User: One lysine stands out on this face of BioD, the bacterial dethiobiotin synthetase that works in biotin synthesis: a positive charge among mostly greasy and small residues, and a nanobody loop reaches it with an aspartate. Here are the sequences, each numbered straight along its chain.
Target, BioD: MHKKEYFVSGIDTDCGKTYITGLLAYKLKKSGIKIITSKLVQTGCQGISEDILEHRRIMKSEILSEDKSGLTCPFVYSFPASPHLSAKIDNKPMKLDIIRESTKQLLQNYDIVLAEGAGGLMVPITENYLTIDYIKENNLPLILVSSSKLGSINHTLLSIELCLLNKINLHAVIYNKLPDENKVISKESFKYIASYLKTKFPNAKIFQSDLLEVKKLFEL
Starting nanobody: QVQLVESGGGLVQAGGSLKVSCAASGRSLSDYNMAWFRQAPGKEREFVSGITWEDYTAYADSVKGRFTISRDNTKNTVSLQMDSLKPEDTAVYYCAAVPLPVNLLIFPRVLDYWGQGTQVTVSS

Modelled complex:
């Protein structure tokens, strides 16, 4: 089967997940791939997901008909909180089966769907259901976004170990170099993370955000 | 809590135009995403057009360029202007609504409120 969904998550809320998702989508589009992005759930806005709009800006694309019909983000909660609390406040529970059906419909017209998560792996989507549970239950290949920020090695290694413990299909790690304030530190941090990943997930791929090779990443 | 009543259906010749309207009562439509669906005999209910509370519009491929959805919150109505009608457009047309935060408009099962429908018949 040529059609595939990848899940994009991050080591934390501020790792640049939205930027990386948009960048991957842009590069896939330039390679001639039918690519669309989706957002698992959006909070703190109304209408089309702000993260989806950012993907479209990075992709140099107009707002798509799939965005206008809500296929790319079926639930957009207005209250600015974690997804489970926002759904409770808005008194409309998120329906995961709707999200799954929406993605299946996207895959009818697209070769790749990049689904961006809300926050990191341990963010609750519903009261007792975490982002990592969603990834595991749907057997999604995970693209984990790391960063060059202080403490990122710790957060990256914790995320890798969590993936190992939960038997997650960790497909790739993307080290987001922006902002790249110290090239020596970012180069050495990347080397450390890459060595660690090789030991724990020898088949996982790793790339820096400024040296993405989407043909290798997506096995094209 | 919101009641939806469609009107404006009827018989029209192929190539003609018709406007169907959906009046809401019980609540203001300003917080609702609205959609038109249609059902021909022996077929499943299918998405025709939708309009979000922010007035983003969506159309099924079969009606793009021929149908125009609009909303008038002061009259609490949603309308579908149907131009260049074809016999294949013959169906019962249903107005449907879902409140925020549901953004998805194209699956019937996500719509909470439905009208009883109005018949549109396009003769050859």
């Amino acid at each position: 089967m040529h059609k595939k969904e990848y899940f994009v998550s991050g080591i934390d809320t501020d790792c640049g997940k939205t930027y990386i998702t948009g960048l991957l989508a842009y590069k896939l589009k330039k390679s001639g791939i039918k690519i669309i992005t989706s957002k698992l759930v959006q909070t703190g806005c109304q209408g089309i997901s702000e993260d989806i709009l950012e993907h479209r800006r990075i992709m140099k694309s107009e707002i798509l008909s799939e965005d206008k019909s809500g296929l790319t983000c079926p639930f957009v909660y207005s209250f600015p909180a974690s997804p489970h609390l926002s759904a409770k406040i808005d008194n409309k529970p998120m329906k995961l089966d709707i999200i799954r059906e929406s993605t299946k419909q996207l895959l009818q017209n697209y070769d790749i769907v990049l689904a961006e998560g809300a926050g990191g792996l341990m963010v609750p989507i519903t009261e007792n259901y975490l982002t990592i549970d969603y990834i595991k239950e749907n057997n999604l290949p995970l693209i984990l976004v790391s960063s060059s920020k202080l403490g990122s090695i710790n957060h990256t290694l914790l995320s890798i170990e969590l993936c190992l413990l939960n038997k997650i299909n960790l497909h790739a790690v993307i080290y987001n170099k922006l902002p790249d304030e110290n090239k020596v530190i970012s180069k050495e941090s990347f080397k450390y993370i890459a060595s660690y990943l090789k030991t724990k997930f020898p088949n996982a791929k790793i790339f820096q955000s400024d040296l993405l090779e989407v043909k290798k990443l997506f096995e094209l | 809590q919101v009641q939806l009543v469609e009107s404006g259906g009827g018989l029209v010749q192929a190539g003609g135009s018709l406007k169907v309207s959906c009046a809401a009562s019980g609540r203001s439509l300003s917080d609702y995403n609205m959609a038109w669906f249609r059902q021909a005999p022996g077929k499943e209910r299918e998405f025709v057009s939708g309009i979000t509370w922010e007035d983003y519009t969506a159309y099924a491929d079969s009606v793009k360029g021929r149908f125009t959805i609009s909303r008038d919150n002061t009259k609490n109505t949603v309308s579908l202007q149907m131009d260049s009608l074809k016999p294949e457009d013959t169906a019962v047309y249903y107005c449907a609504a879902v409140p925020l935060p549901v953004n998805l408009l194209i699956f019937p099962r996500v719509l909470d409120y439905w009208g009883q429908g109005t018949q549109v018949t396009v003769s050859s």
The lysine is the target's Lys92 and the aspartate is the binder's Asp112. What else holds the two together?

Advisor: Mostly the binder's CDR3. Leu104 packs on the target's Gly70, Leu71 and Pro74, Phe107 on Leu71, Glu101 and Ser102, and Arg109 pairs with Glu101. From CDR2, Trp53, Tyr56 and Ala58 add contacts. All of this, structures and binding outcomes alike, is computed, not measured at the bench.

User: Take a candidate with Glu54Tyr, Asn103Phe and Asp112Ser. Glu54 only grazes Gln46 and Gly47. Asn103 hydrogen-bonds to Gly47's backbone, shares a backbone bond with Pro74 and packs on Val76. Asp112 has its salt bridge to Lys92. Is binding predicted to be better after these edits, or not?

Advisor: Not. It's predicted to be far worse, so the starting design remains the current lead. None of the three new residues is placed with confidence. Serine has no charge to offer Lys92, which may be part of the loss, but the edits can't be separated.

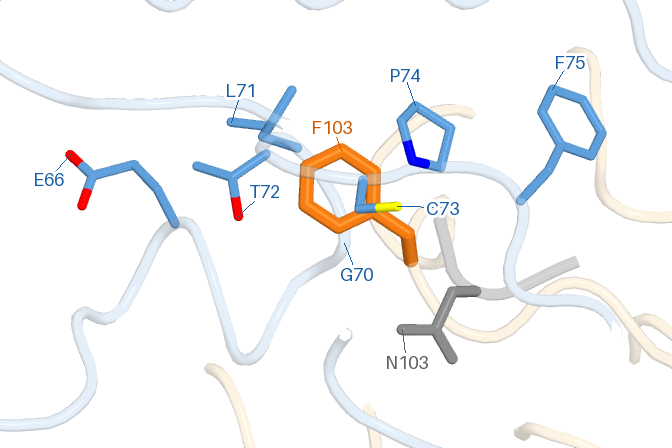
Asn103Phe laid onto the earlier design's pose, old side chain gray and new one orange, near the target's Gly70, Leu71 and Pro74 in blue. These views use one predicted model apiece and draw its polar contacts as dashes; the description keeps to bonds found in a majority of the models.

User: Check whether Trp53Tyr with Pro101Asp gives BioD a stronger predicted partner than the current lead. Trp53 packs on Gln46; Pro101 packs on Tyr77 and Lys92 and shares a backbone bond with Val76.

Advisor: No, a far weaker one by prediction, and the lead stands. Neither new side chain settles into a reliable position. The contacts don't explain it: an aspartate near Lys92 ought to be welcome on charge alone.

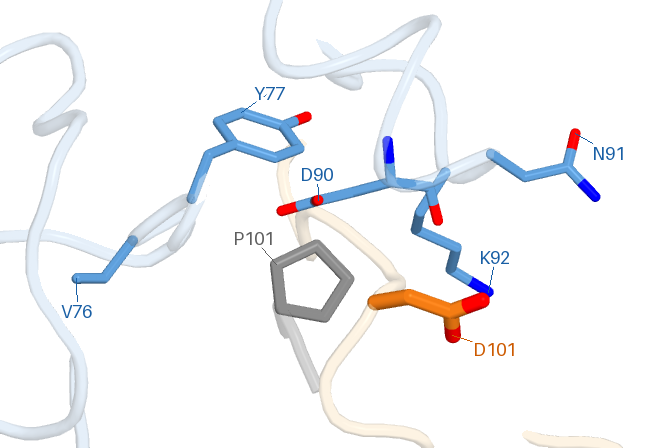
Pro101Asp laid onto the earlier design's pose, near the target's Val76, Tyr77 and Lys92.

User: Does the trio Leu105Pro, Ile106Gly and Arg109Glu sacrifice predicted binding strength? Leu105 shares a backbone bond with Ser69, Ile106 packs on Leu71, and Arg109 packs on Ile98 while pairing with Glu101.

Advisor: Yes, a large amount of predicted strength is sacrificed, and the lead is unchanged. The model can't place the new residues dependably. Arg109Glu probably hurts, since it sets a negative charge facing the target's Glu101, though the other two edits may share the blame.

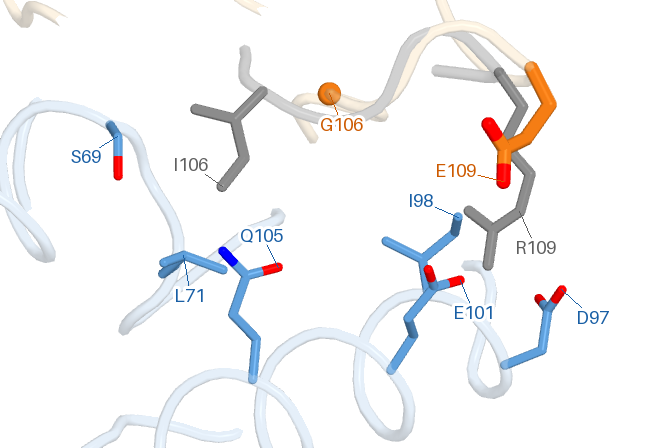
Arg109Glu and Ile106Gly laid onto the earlier design's pose, near the target's Leu71, Ile98 and Glu101.

User: Now a gentler set: Trp53Tyr, Phe107Tyr and Arg109Lys. Trp53 sits on Gln46, Phe107 on Leu71, Glu101 and Ser102, and Arg109 on Ile98 with its salt bridge to Glu101. Does this raise predicted binding?

Advisor: It doesn't; it is predicted to lower it greatly, and the lead holds. The new contacts are too uncertain to read. Lysine keeps the positive charge, so lost charge isn't the answer. Tyrosine's added hydroxyl may suit greasy Leu71 poorly, but that is only a guess among three edits.

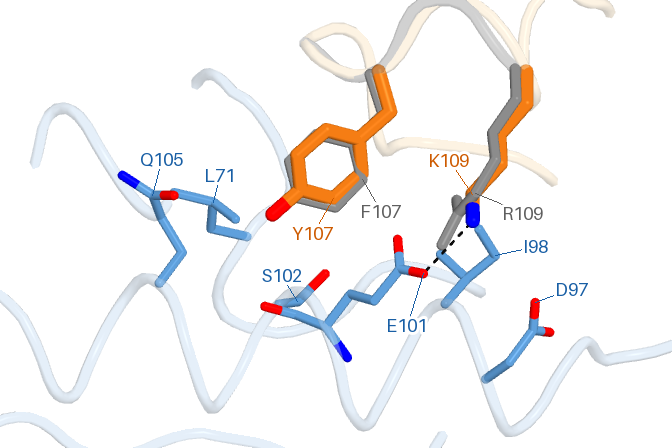
Phe107Tyr and Arg109Lys beside the target's Leu71, Ile98 and Glu101.

User: What happens to binding in the candidate with Trp53Phe, Pro101Ser and Asn103Tyr? The old residues touch what they did before: Trp53 on Gln46; Pro101 on Tyr77, Lys92 and Val76's backbone; Asn103 on Gly47, Pro74 and Val76.

Advisor: It likely goes up, by a large margin, so all three edits are carried forward. Phe53 packs on Gln46 and Gly47. Ser101 keeps its backbone bond with Val76 and its contact with Tyr77, but drops Lys92. Tyr103 spreads over Gly47, Ile48 and Gly70 and keeps the backbone bond with Pro74. That broad aromatic surface may drive the gain, though no single edit is isolated. It isn't free: Leu105 loses its backbone bond with Ser69, and Ile106 its contact with Leu71.

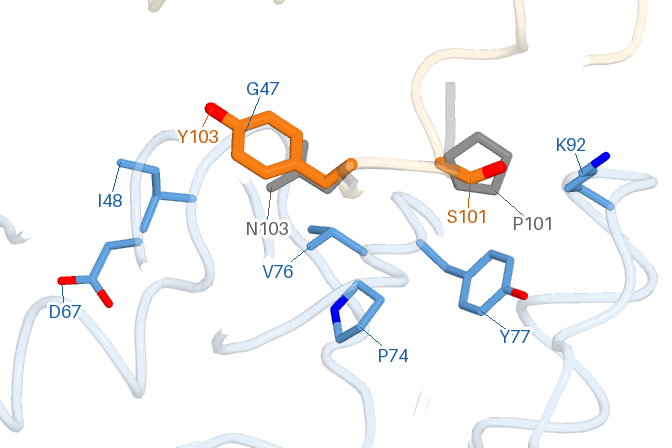
Asn103Tyr and Pro101Ser beside the target's Gly47, Ile48, Pro74 and Tyr77.

User: On that new lead, try Leu29Ile and Leu104Ser. Leu29 has no steady contact with the target; Leu104 packs on Gly70, Leu71 and Pro74 and shares a backbone bond with Pro74. Is predicted binding better, or not?

Advisor: Not. It's far worse by prediction, and the lead stays. Ile29 still touches nothing steadily. Ser104 keeps Pro74, backbone bond included, but lets go of Gly70 and Leu71. Ile106 and Phe107 move onto Leu71, apparently without making up for it. The likely reason is that serine is too small and polar to replace leucine's greasy bulk.

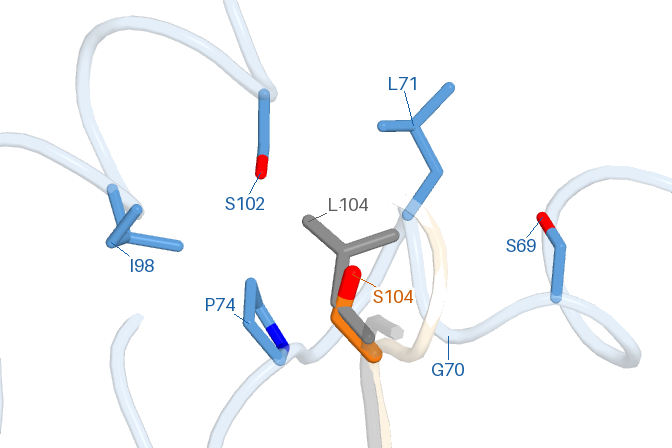
Leu104Ser beside the target's Gly70, Leu71 and Pro74.

User: Then go bigger: does Leu104Phe, together with Ser101Thr, make a stronger predicted partner than the current lead? Leu104 has the contacts just described; Ser101 packs on Tyr77 and bonds with Val76 through its backbone.

Advisor: No, a much weaker one is predicted, and the lead is kept. Neither new residue gets a trustworthy position. Phenylalanine is greasy too, so its larger size may be the problem, but Ser101Thr comes along and clouds the reading.

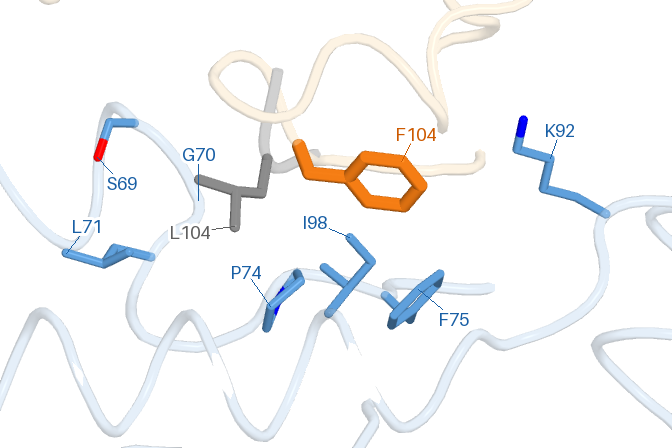
Leu104Phe beside the target's Gly70, Leu71, Pro74 and Phe75.

User: Does Phe53Trp with Tyr103Ala sacrifice predicted strength? Phe53 packs on Gln46 and Gly47; Tyr103 covers Gly47, Ile48 and Gly70 and shares the backbone bond with Pro74.

Advisor: Yes, a great deal of it, by prediction, so the lead is unchanged. Trp53 touches only Gln46. Ala103 keeps the backbone bond but loses all three side-chain contacts, probably because it is simply too small. Phe107 picks up Ser102 and Gln105, while Val110 loses a backbone bond to Lys92.

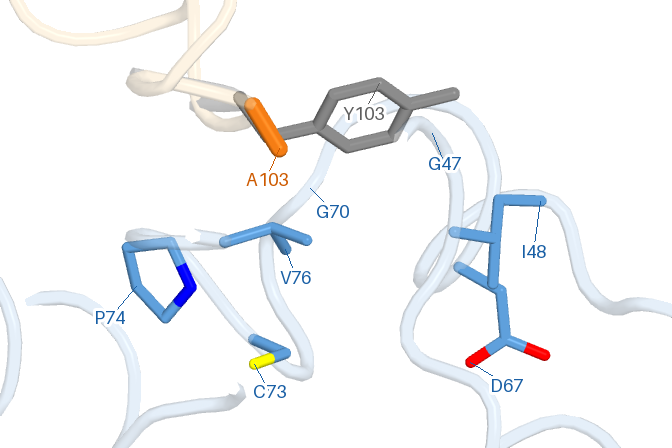
Tyr103Ala beside the target's Gly47, Ile48, Gly70 and Pro74.

User: Next, Thr52Arg, Tyr103Lys and Leu104Ser. Thr52 lies just within reach of Lys68, Tyr103 covers Gly47, Ile48 and Gly70, and Leu104 covers Gly70, Leu71 and Pro74. Does the set raise predicted binding?

Advisor: It doesn't; the prediction is far lower, and the lead stays put. The new positions are unreliable. Arg52 may add repulsion by bringing a positive charge near Lys68, but three edits at once leave the cause open.

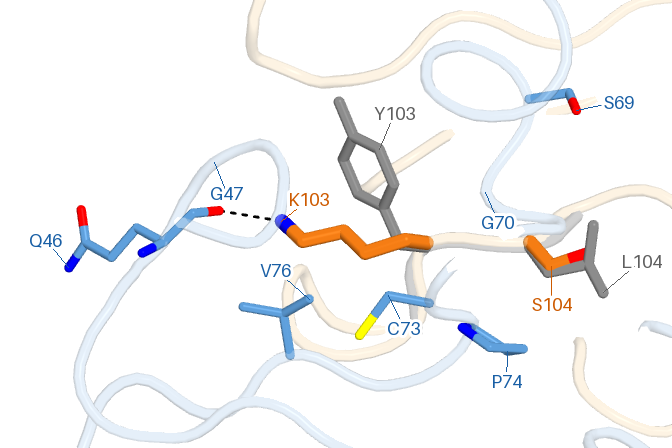
Tyr103Lys and Leu104Ser beside the target's Gly47, Gly70 and Pro74.

User: What happens to binding with Leu100Ile, Val102Ala and Arg109Pro? Leu100 brushes Gln46 and Val76, and Val102 packs on Phe75 and Lys92. In the current lead, Arg109 pairs with Asp97, packs on Ile98 and makes a backbone bond to Lys95.

Advisor: It likely goes down, and steeply; the lead remains. No new contact can be read with confidence. Proline has no charge for Asp97, a probable cost, though the edits aren't tested apart.

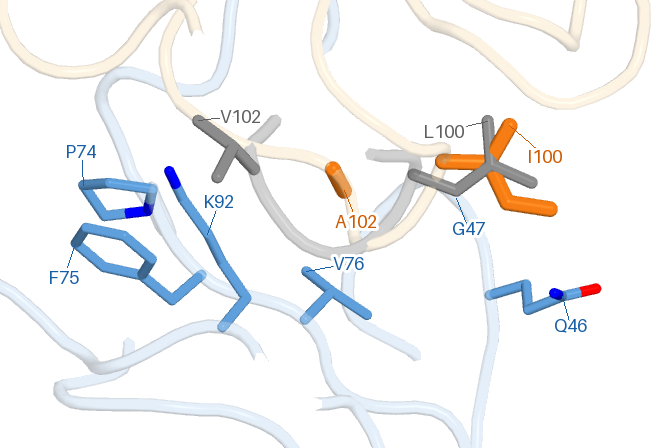
Val102Ala and Leu100Ile laid onto the earlier design's pose, near the target's Gln46, Phe75, Val76 and Lys92.

User: Consider Glu54Gln and Leu111Tyr. Glu54 makes only slight contact with Gly47 and Ile48, and Leu111 has no steady contact. Is predicted binding better after these, or not?

Advisor: Better, yes, by a plain margin, and both edits join the lead. Gln54 still only skims Gln46, Gly47 and Ile48, and Tyr111 touches nothing steadily, so their own contacts don't explain the gain. Elsewhere, Leu105 regains its backbone bond with Ser69, Ile106 returns to Leu71 and Phe107 to Ser102, while Leu104 loses its backbone bond with Pro74 and Val110 its bond to Lys92.

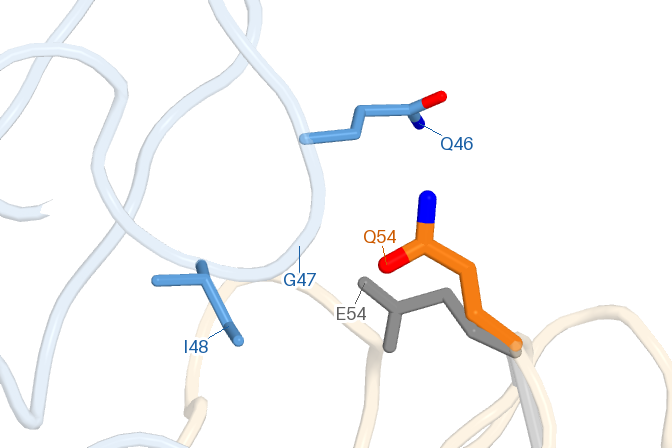
Glu54Gln beside the target's Gln46, Gly47 and Ile48.

User: Would Thr52His with Leu105Tyr be a stronger predicted partner than this lead? Thr52 barely reaches Lys68; Leu105 packs on Ser69 and shares a backbone bond with it.

Advisor: No, a far weaker one is predicted, and the lead holds. Neither new side chain is placed convincingly. Tyrosine's extra bulk may not fit at 105, but His52 could contribute as well.

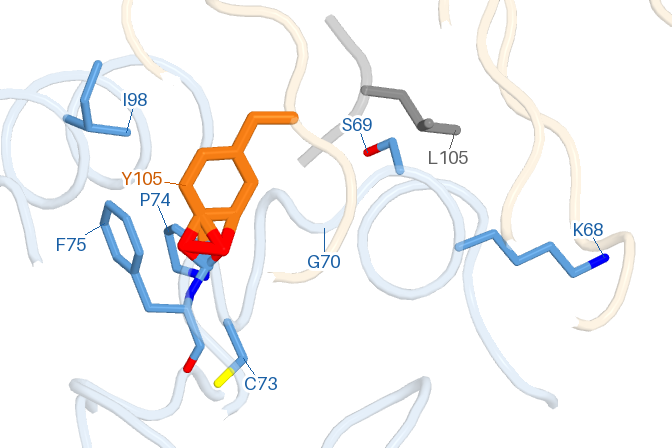
Leu105Tyr beside the target's Lys68, Ser69, Gly70 and Pro74.

User: Does the set Val98Ile, Leu100Val and Leu104Asn sacrifice predicted strength? Val98 grazes Lys92, Leu100 grazes Gln46 and Val76, and Leu104 packs on Gly70, Leu71 and Pro74.

Advisor: Yes, heavily, by prediction, and the lead is unchanged. Ile98 loses its light touch, while Val100 keeps the same slight ones. Asn104 holds Pro74 and gains a hydrogen bond to Ser102, but gives up Gly70 and Leu71. A polar side chain is probably a poor trade for leucine there. Ile106's new contact with Ser69 doesn't appear to compensate.

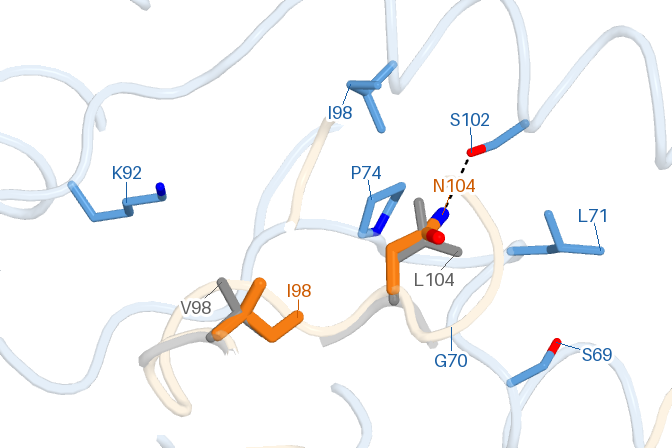
Leu104Asn and Val98Ile beside the target's Leu71, Pro74, Lys92 and Ser102.

User: And Leu104Arg with Val110Leu? Leu104 has the same three neighbors, and Val110 packs on Ile98. Does this raise predicted binding?

Advisor: It doesn't; it is predicted to fall far, so the lead stands. The new contacts can't be trusted. A charged arginine likely fits badly where leucine meets greasy neighbors, though Val110Leu isn't ruled out as a cause.

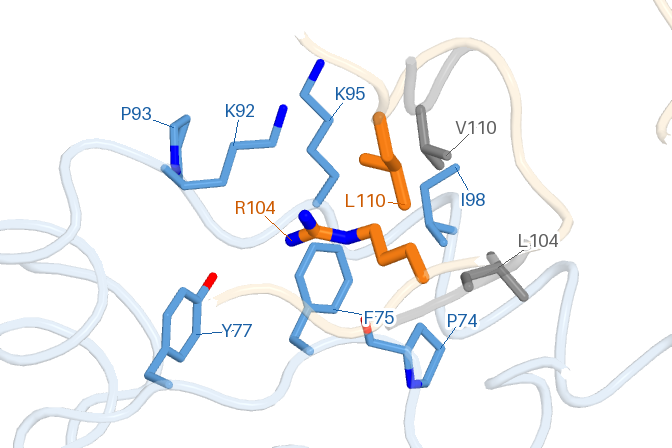
Leu104Arg and Val110Leu beside the target's Pro74, Phe75, Lys92 and Ile98.

User: So which design is best overall?

Advisor: The one carrying Trp53Phe, Glu54Gln, Pro101Ser, Asn103Tyr and Leu111Tyr, predicted to bind far better than the start.
Best design: QVQLVESGGGLVQAGGSLKVSCAASGRSLSDYNMAWFRQAPGKEREFVSGITFQDYTAYADSVKGRFTISRDNTKNTVSLQMDSLKPEDTAVYYCAAVPLSVYLLIFPRVYDYWGQGTQVTVSS

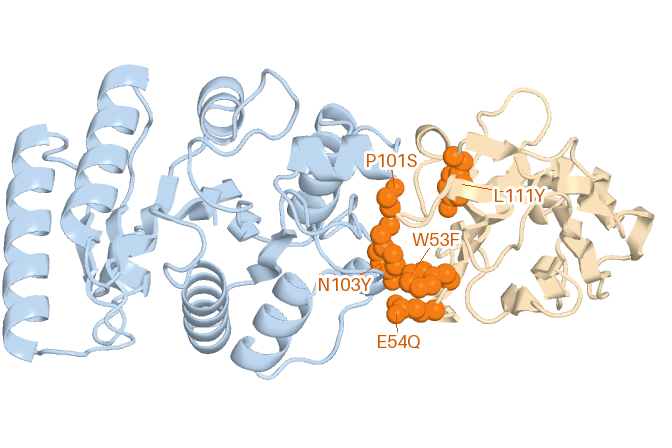
The whole complex, target pale blue and binder pale orange, with the side chains that differ from the start as orange spheres.

User: What does this face of BioD want from a binder?

Advisor: The predictions favor a greasy, mid-sized side chain at 104, against Gly70, Leu71 and Pro74. Leucine stays, while every candidate with serine, asparagine, arginine or phenylalanine there does far worse, always alongside other edits. At 103 they favor tyrosine, broad enough to cover Gly47, Ile48 and Gly70; alanine and lysine fare badly, and so does phenylalanine, though in a candidate that also loses Asp112.

Keep arginine at 109 for Asp97 and Glu101: glutamate, proline and even lysine appear only in losing sets. Keep Asp112 for Lys92, on the strength of a single combined test. Phenylalanine at 107 and leucine at 105 also look worth holding, as does the lead's pairing of Phe53 with Ser101. Avoid reversing charges, putting polar groups at 104, or adding bulk at 105. Gln54 and Tyr111 are favored only as a pair, for reasons the contacts leave open.